# Mutating a nanobody against a plasmid stabilization system protein

An arginine on a helix of the target, a plasmid stabilization system protein from Candidatus Jettenia, meets all three binding loops (CDRs) of the starting nanobody. All structures and effects described here come from computation, not from experiment.

Target sequence: MAWTIAFKKDVFKFLDKQDAKVQERIKESLRTLLACLNKGTMPQSEIDIKRLKGKRKGFMRMRIGKIRLLFKIETSLQKVTIYAINGFVAQSRINI

Starting nanobody: EVQLLESGGGLVQPGGSLRLSCAASGRTFSIFEMGWFRQAPGKGREFVATISKTGSNTYYGDSVKGRFTISRDNSKNTAYLQMNSLRAEDTAVYYCAAQGLKGISPYDPNSYDYWGQGTQVTVSS

The two are predicted to dock like this:
Amino acid sequence: MAWTIAFKKDVFKFLDKQDAKVQERIKESLRTLLACLNKGTMPQSEIDIKRLKGKRKGFMRMRIGKIRLLFKIETSLQKVTIYAINGFVAQSRINI
Amino acid sequence: EVQLLESGGGLVQPGGSLRLSCAASGRTFSIFEMGWFRQAPGKGREFVATISKTGSNTYYGDSVKGRFTISRDNSKNTAYLQMNSLRAEDTAVYYCAAQGLKGISPYDPNSYDYWGQGTQVTVSS
């Protein structure tokens, strides 16, 4: 099984402007998530992930130091989509 | 766009060593993660190693872990693969590959955007 990760356009633009250390930390955390999903598991202690409730039900948040990623996991598509970093960049593209 | 050129392949006896080089030209080398893959006759491309753009993170295929070392020198736009304790099963064409920011998996050839033409490594008595 092969899970994929996609970025909303504005999120990628923001990520592209970060320094290499920040980019590497984010990529490493996403790699850990993919490895777990490919095994059919969720990360437990290696990544700080939380399921969101209320208005954002269906979204998850990953914390990487000071960085917060908002994302969805679509199991039927085997796809993870990154909707926001720190909540500021991708807000203009998020429906509801 | 980046062009990649491998060198350093050749014939070596079992237990020997080789160092492969991957010289990059075109776009800035430092923005890419660099990987090595290999392909033996009649087989698909097998993951060998990957190194992050700063050199801080490395990944190795299980069959080469402990024997091969990936490195890079961004000032020379070059990635390296030091291969020690070579075995007959290491015989393959070795490819250098570059992964941009959108690529996530270190192991999947499809996550790499640019490829070299390959260099032959033959381990034989």
């Amino acid at each position: 099984m092969a899970w994929t990760i996609a970025f909303k356009k504005d999120v990628f633009k923001f990520l592209d402007k970060q320094d290499a250390k920040v980019q590497e930390r984010i990529k490493e955390s996403l790699r850990t998530l993919l490895a777990c999903l490919n095994k059919g598991t969720m990360p437990q202690s290696e990544i700080d992930i939380k399921r969101l409730k209320g208005k954002r039900k269906g979204f998850m948040r990953m914390r990487i130091g000071k960085i917060r990623l908002l994302f969805k996991i679509e199991t039927s598509l085997q796809k993870v989509t990154i909707y926001a970093i720190n909540g500021f960049v991708a807000q203009s593209r998020i429906n509801i | 766009e980046v062009q990649l050129l491998e060198s350093g392949g050749g014939l070596v006896q079992p237990g020997g060593s080789l160092r492969l080089s991957c010289a990059a030209s075109g776009r800035t080398f430092s923005i890419f993660e660099m990987g090595w893959f290999r392909q033996a006759p009649g087989k698909g491309r097998e993951f060998v190693a990957t190194i992050s753009k700063t050199g801080s993170n490395t990944y190795y295929g299980d069959s080469v872990k402990g024997r091969f070392t990936i490195s890079r020198d961004n000032s020379k736009n070059t990635a390296y693969l030091q291969m020690n304790s070579l075995r007959a099963e290491d015989t393959a064409v070795y490819y250098c590959a570059a992964q941009g920011l959108k690529g996530i998996s270190p192991y999947d050839p499809n996550s790499y955007d640019y490829w070299g033409q390959g260099t032959q490594v033959t381990v034989s008595s």

Residues are numbered sequentially along each chain, not by an antibody scheme. That arginine is target Arg31. Every mutation is in the nanobody, and each design is built on and compared with the current lead, initially the starting sequence.

## Ser52→Tyr + Thr54→His + Gln99→Asn + Pro106→Trp

Does predicted binding rise after these mutations? No, it falls sharply, and no reliable complex is modelled. In the lead, CDR2's Ser52 and Thr54 hydrogen-bond to target Glu24. In CDR3, Gln99 hydrogen-bonds to target Lys27 and Arg31, and Pro106 rests against Arg31. Larger rings may crowd the site and asparagine may fall short, but the effects cannot be separated.

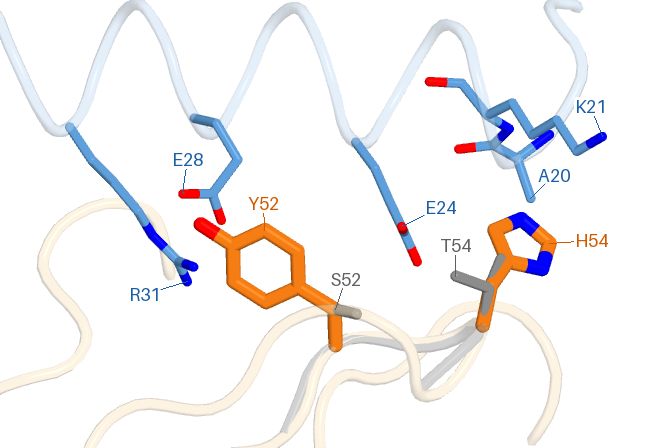
Thr54→His and Ser52→Tyr overlaid on the lead's pose near target Glu24, Glu28 and Arg31, with old side chains gray, new ones orange and target residues blue. Each close-up shows one of several predicted models, with close polar atoms joined by dashes; the description keeps to bonds found in a majority of the models.

## Ser52→Thr + Lys102→Ile + Ile104→Met + Pro106→Ala

If the lead acquires this set, which way would modelled binding move? Steeply downward, with the nanobody's placement uncertain. Besides altering the contacts at 52 and 106, the set replaces CDR3's Lys102, which lies against target Phe12, and Ile104, which nestles among target Ile5, Phe7, Lys27, Leu30, Arg31 and Leu34. Flexible methionine may fit there poorly, though any of the mutations could contribute.

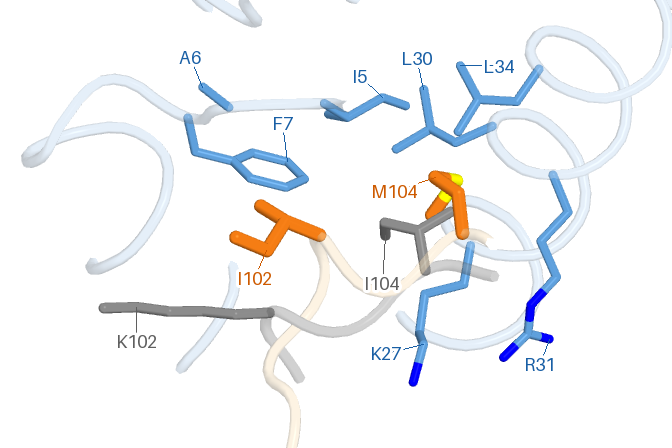
Ile104→Met and Lys102→Ile with target Ile5, Phe7, Leu30 and Leu34.

## Lys53→Tyr

What is the computed verdict on Lys53→Tyr: tighter, looser or the same? Looser, and without a dependable binding mode. Lys53 in CDR2 touches target Ala20 and Glu24 and hydrogen-bonds to Gln23 and, through the backbone, to Glu24. A rigid, neutral ring probably cannot stand in for a flexible amine beside this acidic spot.

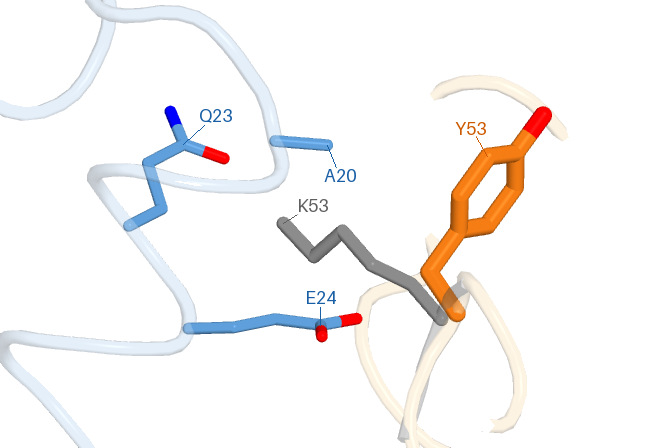
Lys53→Tyr overlaid on the lead's pose beside target Ala20, Gln23 and Glu24.

## Ile104→Asp

Would Ile104→Asp be expected to mature affinity? No, predicted affinity erodes badly, and the model finds no convincing complex. Although target Lys27 and Arg31 are close, Ile104 sits largely among hydrocarbon side chains. Burying a carboxylate there likely costs more in lost hydration and packing than the positive neighbors repay.

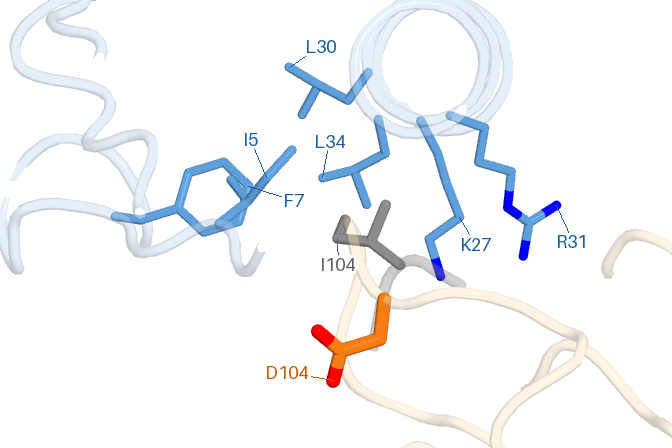
Ile104→Asp overlaid on the lead's pose among target Ile5, Phe7, Leu30 and Leu34.

## Asn57→Ser + Gly100→Asn + Leu101→Trp + Ile104→Leu

Is this set a predicted gain in affinity? No, it is a large loss, leaving the docking uncertain. In the lead, Asn57 touches target Glu28, Gly100 makes a backbone hydrogen bond to Lys27, and Leu101 fits against Phe12, Leu15, Asp16 and Gln23. Reshaping positions 100, 101 and 104 together may disturb the CDR3 tip.

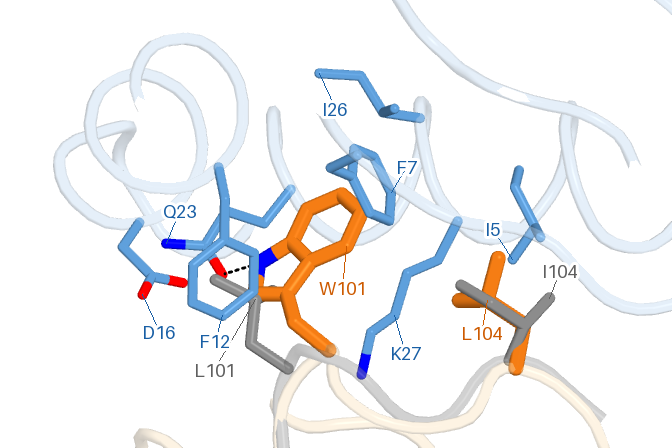
Leu101→Trp and Ile104→Leu near target Phe7, Phe12, Gln23 and Lys27.

## Glu33→Asp + Ser52→Tyr + Lys102→Arg + Ile104→Leu

Does computed binding rise with these mutations? No, it drops heavily, with no trustworthy pose. CDR1's Glu33 forms a salt bridge with target Arg31 in the lead. The swaps at 33, 102 and 104 preserve chemical character, whereas Tyr52 adds considerable bulk beside target Glu24. Any of them could be responsible.

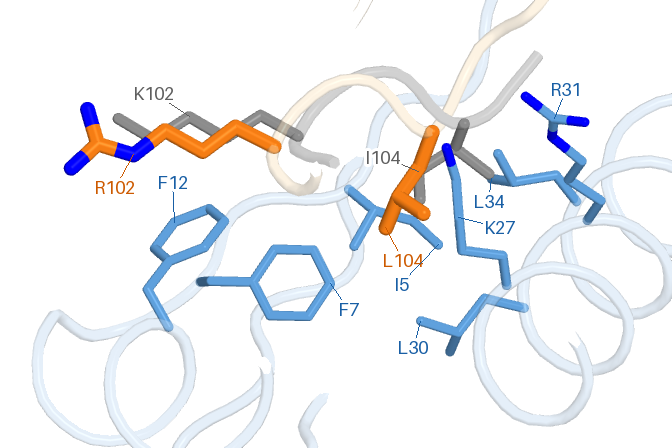
Ile104→Leu and Lys102→Arg with target Phe7, Phe12, Leu30 and Leu34.

## Thr54→Leu + Tyr59→His

Suppose the lead gains this CDR2 pair: which way would predicted binding go? Upward, and this design becomes the current lead. Leu54 gives up threonine's side-chain hydrogen bond to target Glu24, but keeps the backbone one and extends its packing from Ala20 and Glu24 to Lys21. His59 still hydrogen-bonds to target Glu28 while losing tyrosine's packing on Glu28 and Arg31. Leucine's broader nonpolar contact is a plausible cause, though neither mutation is tested alone.

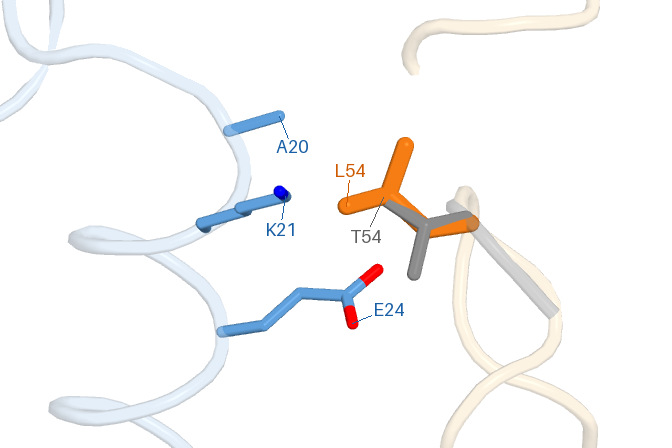
Thr54→Leu beside target Ala20, Lys21 and Glu24.

## Leu101→Asp

Is modelled binding tighter, looser or the same with Leu101→Asp? Much looser, with no credible docked structure. Leucine covers target Phe12 and Leu15. Aspartate offers them little nonpolar surface and would bring negative charge near target Asp16, both likely penalties.

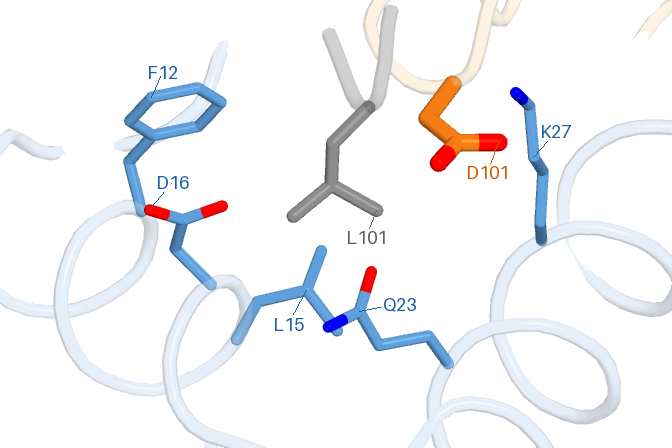
Leu101→Asp with target Phe12, Leu15, Asp16 and Gln23.

## Ser52→Arg + Tyr107→His

Does this pair count as affinity-maturing in the model? No, computed affinity erodes severely and the pose is unresolved. Tyr107 in CDR3 has no persistent target contact, so suspicion falls on position 52. Arginine complements target Glu24 in charge but may not fit where serine does. An indirect effect of His107 remains possible.

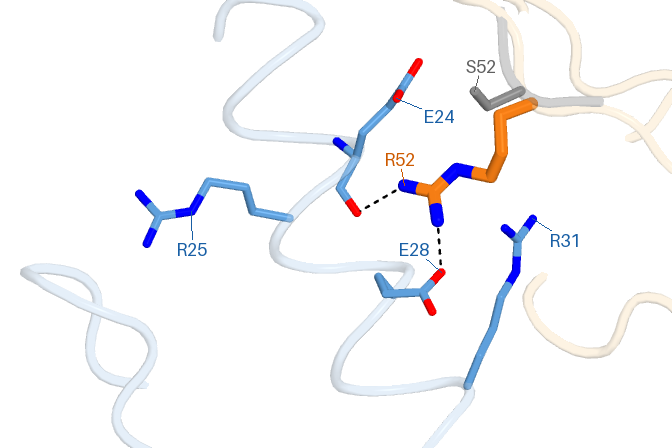
Ser52→Arg near target Glu24, Arg25, Glu28 and Arg31.

## Asn57→Phe

Is Asn57→Phe a gain-of-affinity mutation by prediction? No, predicted affinity is essentially unchanged, so the lead stands. The ring touches target Glu24 as well as Glu28, and nanobody Ser56 picks up a hydrogen bond to Glu24. Extra contact with these charged, probably exposed residues seems to be worth little.

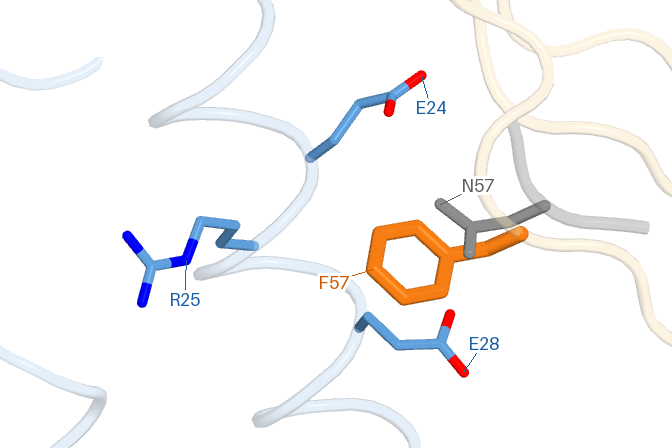
Asn57→Phe beside target Glu24, Arg25 and Glu28.

## Thr50→Gly + Ser52→Tyr + Leu54→Phe + Ser56→His

Does predicted binding rise after these CDR2 mutations? No, it falls steeply, and the nanobody cannot be placed reliably. Thr50 and Ser56 only graze target Arg31 and Glu24, respectively, while Ser52 and Leu54 sit against Glu24. The new rings may crowd that helix. Every design replacing Ser52 fares poorly, but always alongside other mutations.

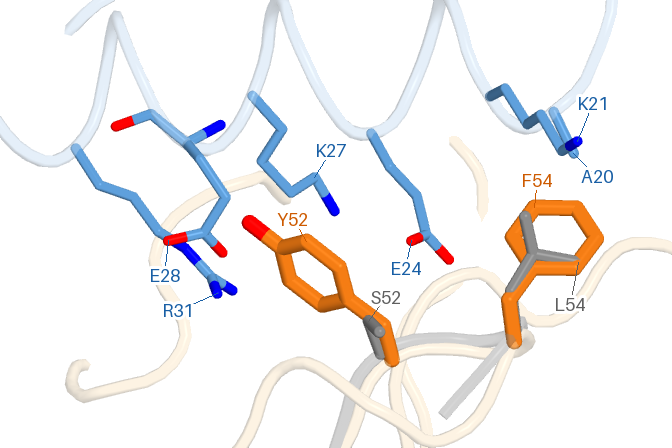
Leu54→Phe and Ser52→Tyr overlaid on the lead's pose near target Ala20, Lys21, Glu24 and Glu28.

## Ser56→Gly + Asn57→Phe + His59→Tyr + Lys102→Arg

With this set added, where would modelled binding head? Upward, making this design the current lead. Tyr59 keeps the hydrogen bond to target Glu28 and restores packing on Glu28 and Arg31. Phe57 spans target Glu24 and Glu28, Gly56 still only brushes Glu24, and Arg102 lies against Phe12 as lysine did.

Elsewhere, nanobody Lys53 loses its contacts with target Glu24, while nanobody Glu33 now touches Lys27 and approaches Glu24. Phe57 alone made little difference, so the gain probably involves the other mutations or their combination.

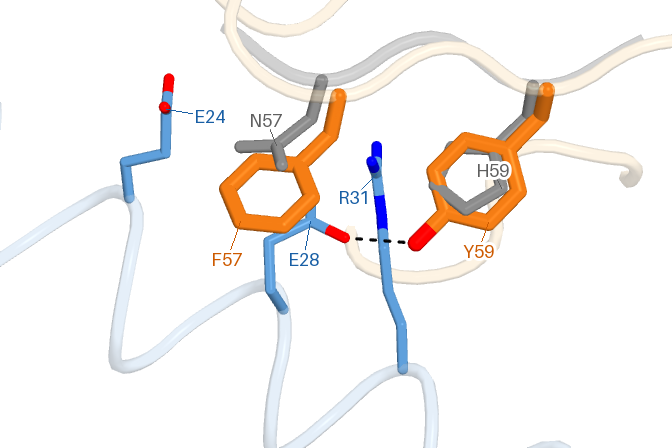
His59→Tyr and Asn57→Phe with target Glu24, Glu28 and Arg31.

## Leu101→Ile

How does the model judge Leu101→Ile: tighter, looser or the same? Far looser. Isoleucine keeps contact with target Leu15 and Gln23 but loses Phe12 and Asp16. It is leucine's size but branches nearer the backbone, which suggests that this position needs the right shape as well as hydrophobicity.

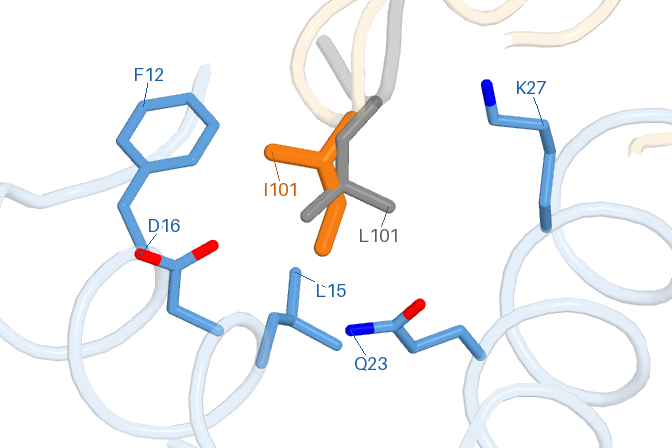
Leu101→Ile with target Phe12, Leu15, Asp16 and Gln23.

## Leu101→Lys + Ser105→Phe

Would this CDR3 pair be predicted to mature affinity? No, modelled affinity erodes greatly, and no dependable complex emerges. Lysine might pair with target Asp16, but lacks leucine's branched, nonpolar end for Phe12 and Leu15. Phe105 also adds bulk where serine only skims target Leu34, so the blame may be shared.

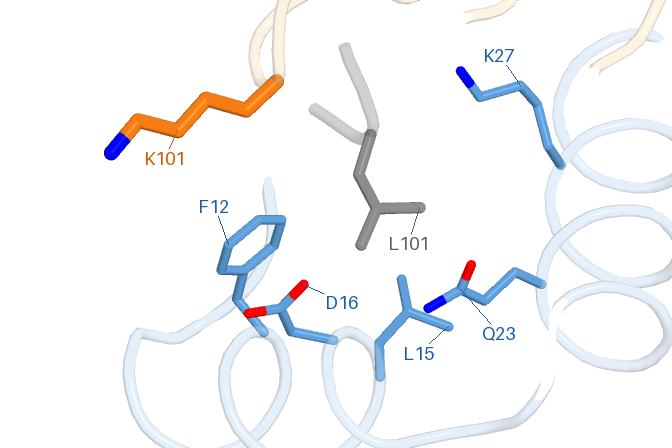
Leu101→Lys overlaid on the lead's pose near target Phe12, Leu15 and Asp16.

## Glu33→Asp

Is Glu33→Asp a computed gain in affinity? Yes, predicted affinity improves, and this design takes over as the current lead. Glu33 pairs with target Arg31 but lies close to the like charges of Glu24 and Glu28. The shorter Asp33 avoids them and forms salt bridges with both Lys27 and Arg31, while nanobody Lys53 gains packing on target Ala20. Better placement of the same charge likely explains the gain, which went unseen when Asp33 accompanied Tyr52, Arg102 and Leu104.

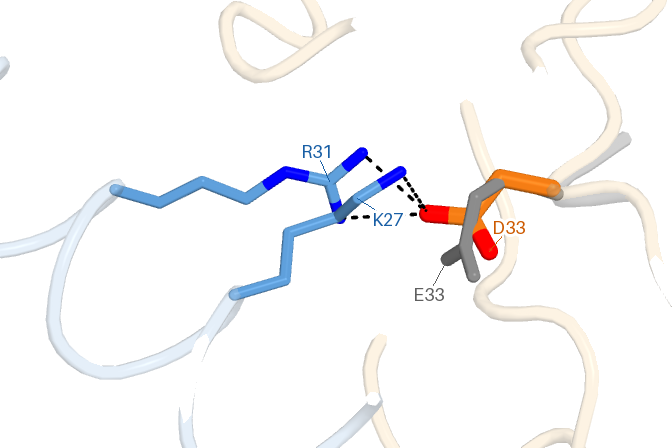
Glu33→Asp with target Lys27 and Arg31.

## Thr50→Gln + Gly56→Asn + Ser105→Met + Pro106→Glu

Does modelled binding rise with this set? No, it falls a long way. Gln50 and Asn56 turn glancing contacts into hydrogen bonds with target Arg31 and Glu24, respectively. Met105 packs against Arg31 and Leu34, Glu106 replaces proline's packing with a salt bridge to Arg31, and nanobody Tyr59 also hydrogen-bonds to it. These contacts do not explain the loss. Removing proline may loosen CDR3, or burying more polar groups may be costly.

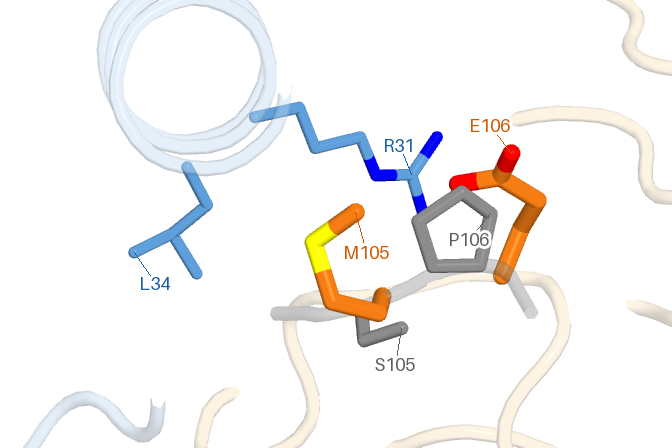
Ser105→Met and Pro106→Glu beside target Arg31 and Leu34.

## Ser111→Glu

If the lead acquires Ser111→Glu, which way would predicted binding move? Probably nowhere, and the lead is retained. Ser111 in CDR3 makes no lasting target contact, and glutamate only just reaches target Thr4. The position appears too peripheral for this charge to matter.

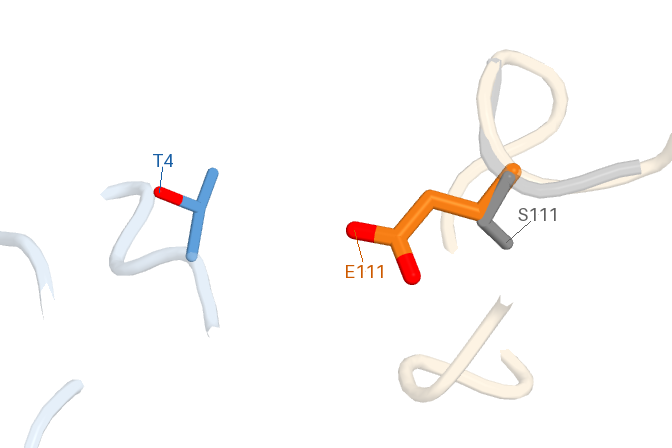
Ser111→Glu near target Thr4.

## Lys53→Met

Tighter, looser or the same: what is predicted for Lys53→Met? Looser. Methionine keeps the packing on target Ala20 and adds Glu24, and nanobody Gly56 gains a backbone hydrogen bond to Glu24, but the hydrogen bond to Gln23 disappears. Since tyrosine also does worse here, lysine's charged amine seems more valuable than added packing.

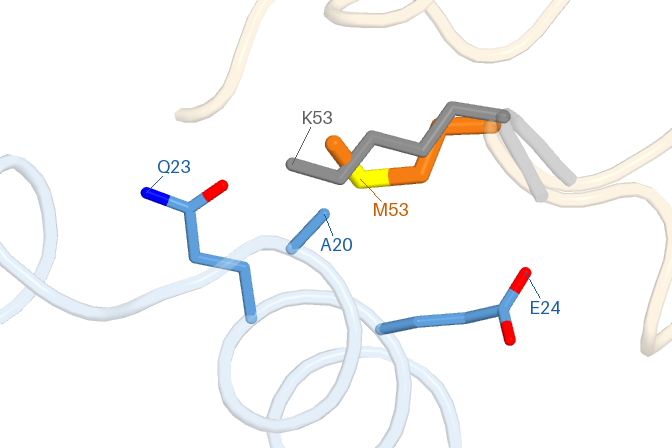
Lys53→Met beside target Ala20, Gln23 and Glu24.

## Phe57→Asn

Would Phe57→Asn be expected to mature affinity? No, computed affinity stays flat, and the lead keeps Phe57. Asparagine loses contact with target Glu24 but still touches Glu28. As with the forward mutation, the ring appears to contribute little.

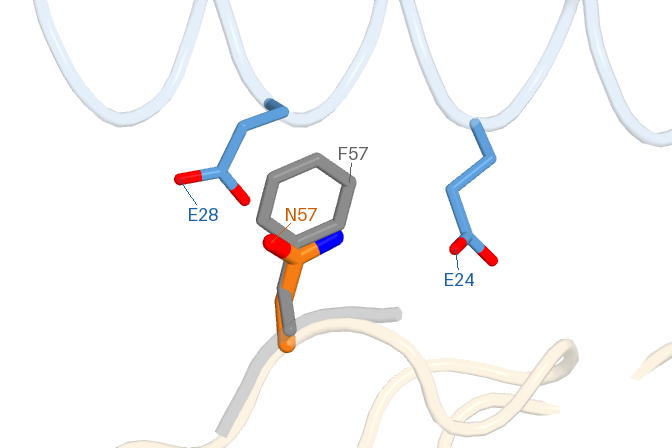
Phe57→Asn beside target Glu24 and Glu28.

## What the predictions favor

The best design carries Glu33→Asp + Thr54→Leu + Ser56→Gly + Asn57→Phe + Lys102→Arg, with position 59 back at tyrosine. It is predicted to bind far better than the starting nanobody, through a confidently modelled interface.

Final nanobody: EVQLLESGGGLVQPGGSLRLSCAASGRTFSIFDMGWFRQAPGKGREFVATISKLGGFTYYGDSVKGRFTISRDNSKNTAYLQMNSLRAEDTAVYYCAAQGLRGISPYDPNSYDYWGQGTQVTVSS

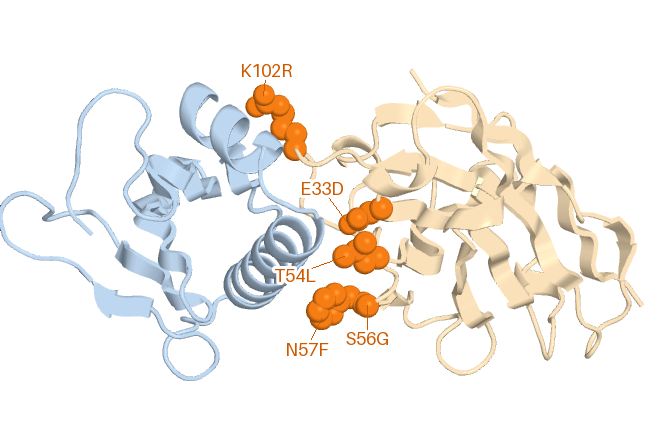
The whole final complex, with the target pale blue, the nanobody pale orange and side chains that differ from the start as orange spheres.

The predictions favor well-shaped hydrophobic side chains in CDR3: Leu101 against target Phe12 and Leu15, and Ile104 against target Ile5, Phe7 and Leu30. Target Lys27 and Arg31 suit a short acid at nanobody position 33, supported by hydrogen bonds from Gln99 and the CDR3 backbone.

In CDR2, the models prefer Lys53 for its bond to target Gln23. The best design also has small Ser52 at target Glu24, nonpolar Leu54 over Ala20 and Lys21, and Tyr59 at Glu28 and Arg31, though none is tested alone. Positions 57 and 111 tolerate the alternatives tried.

The predictions argue against charge at 101 or 104, isoleucine at 101, and tyrosine or methionine at 53. Replacing Ser52 or Pro106 looks risky, on evidence from combined mutations only. Extra contacts alone, even around target Arg31, do not ensure tighter predicted binding.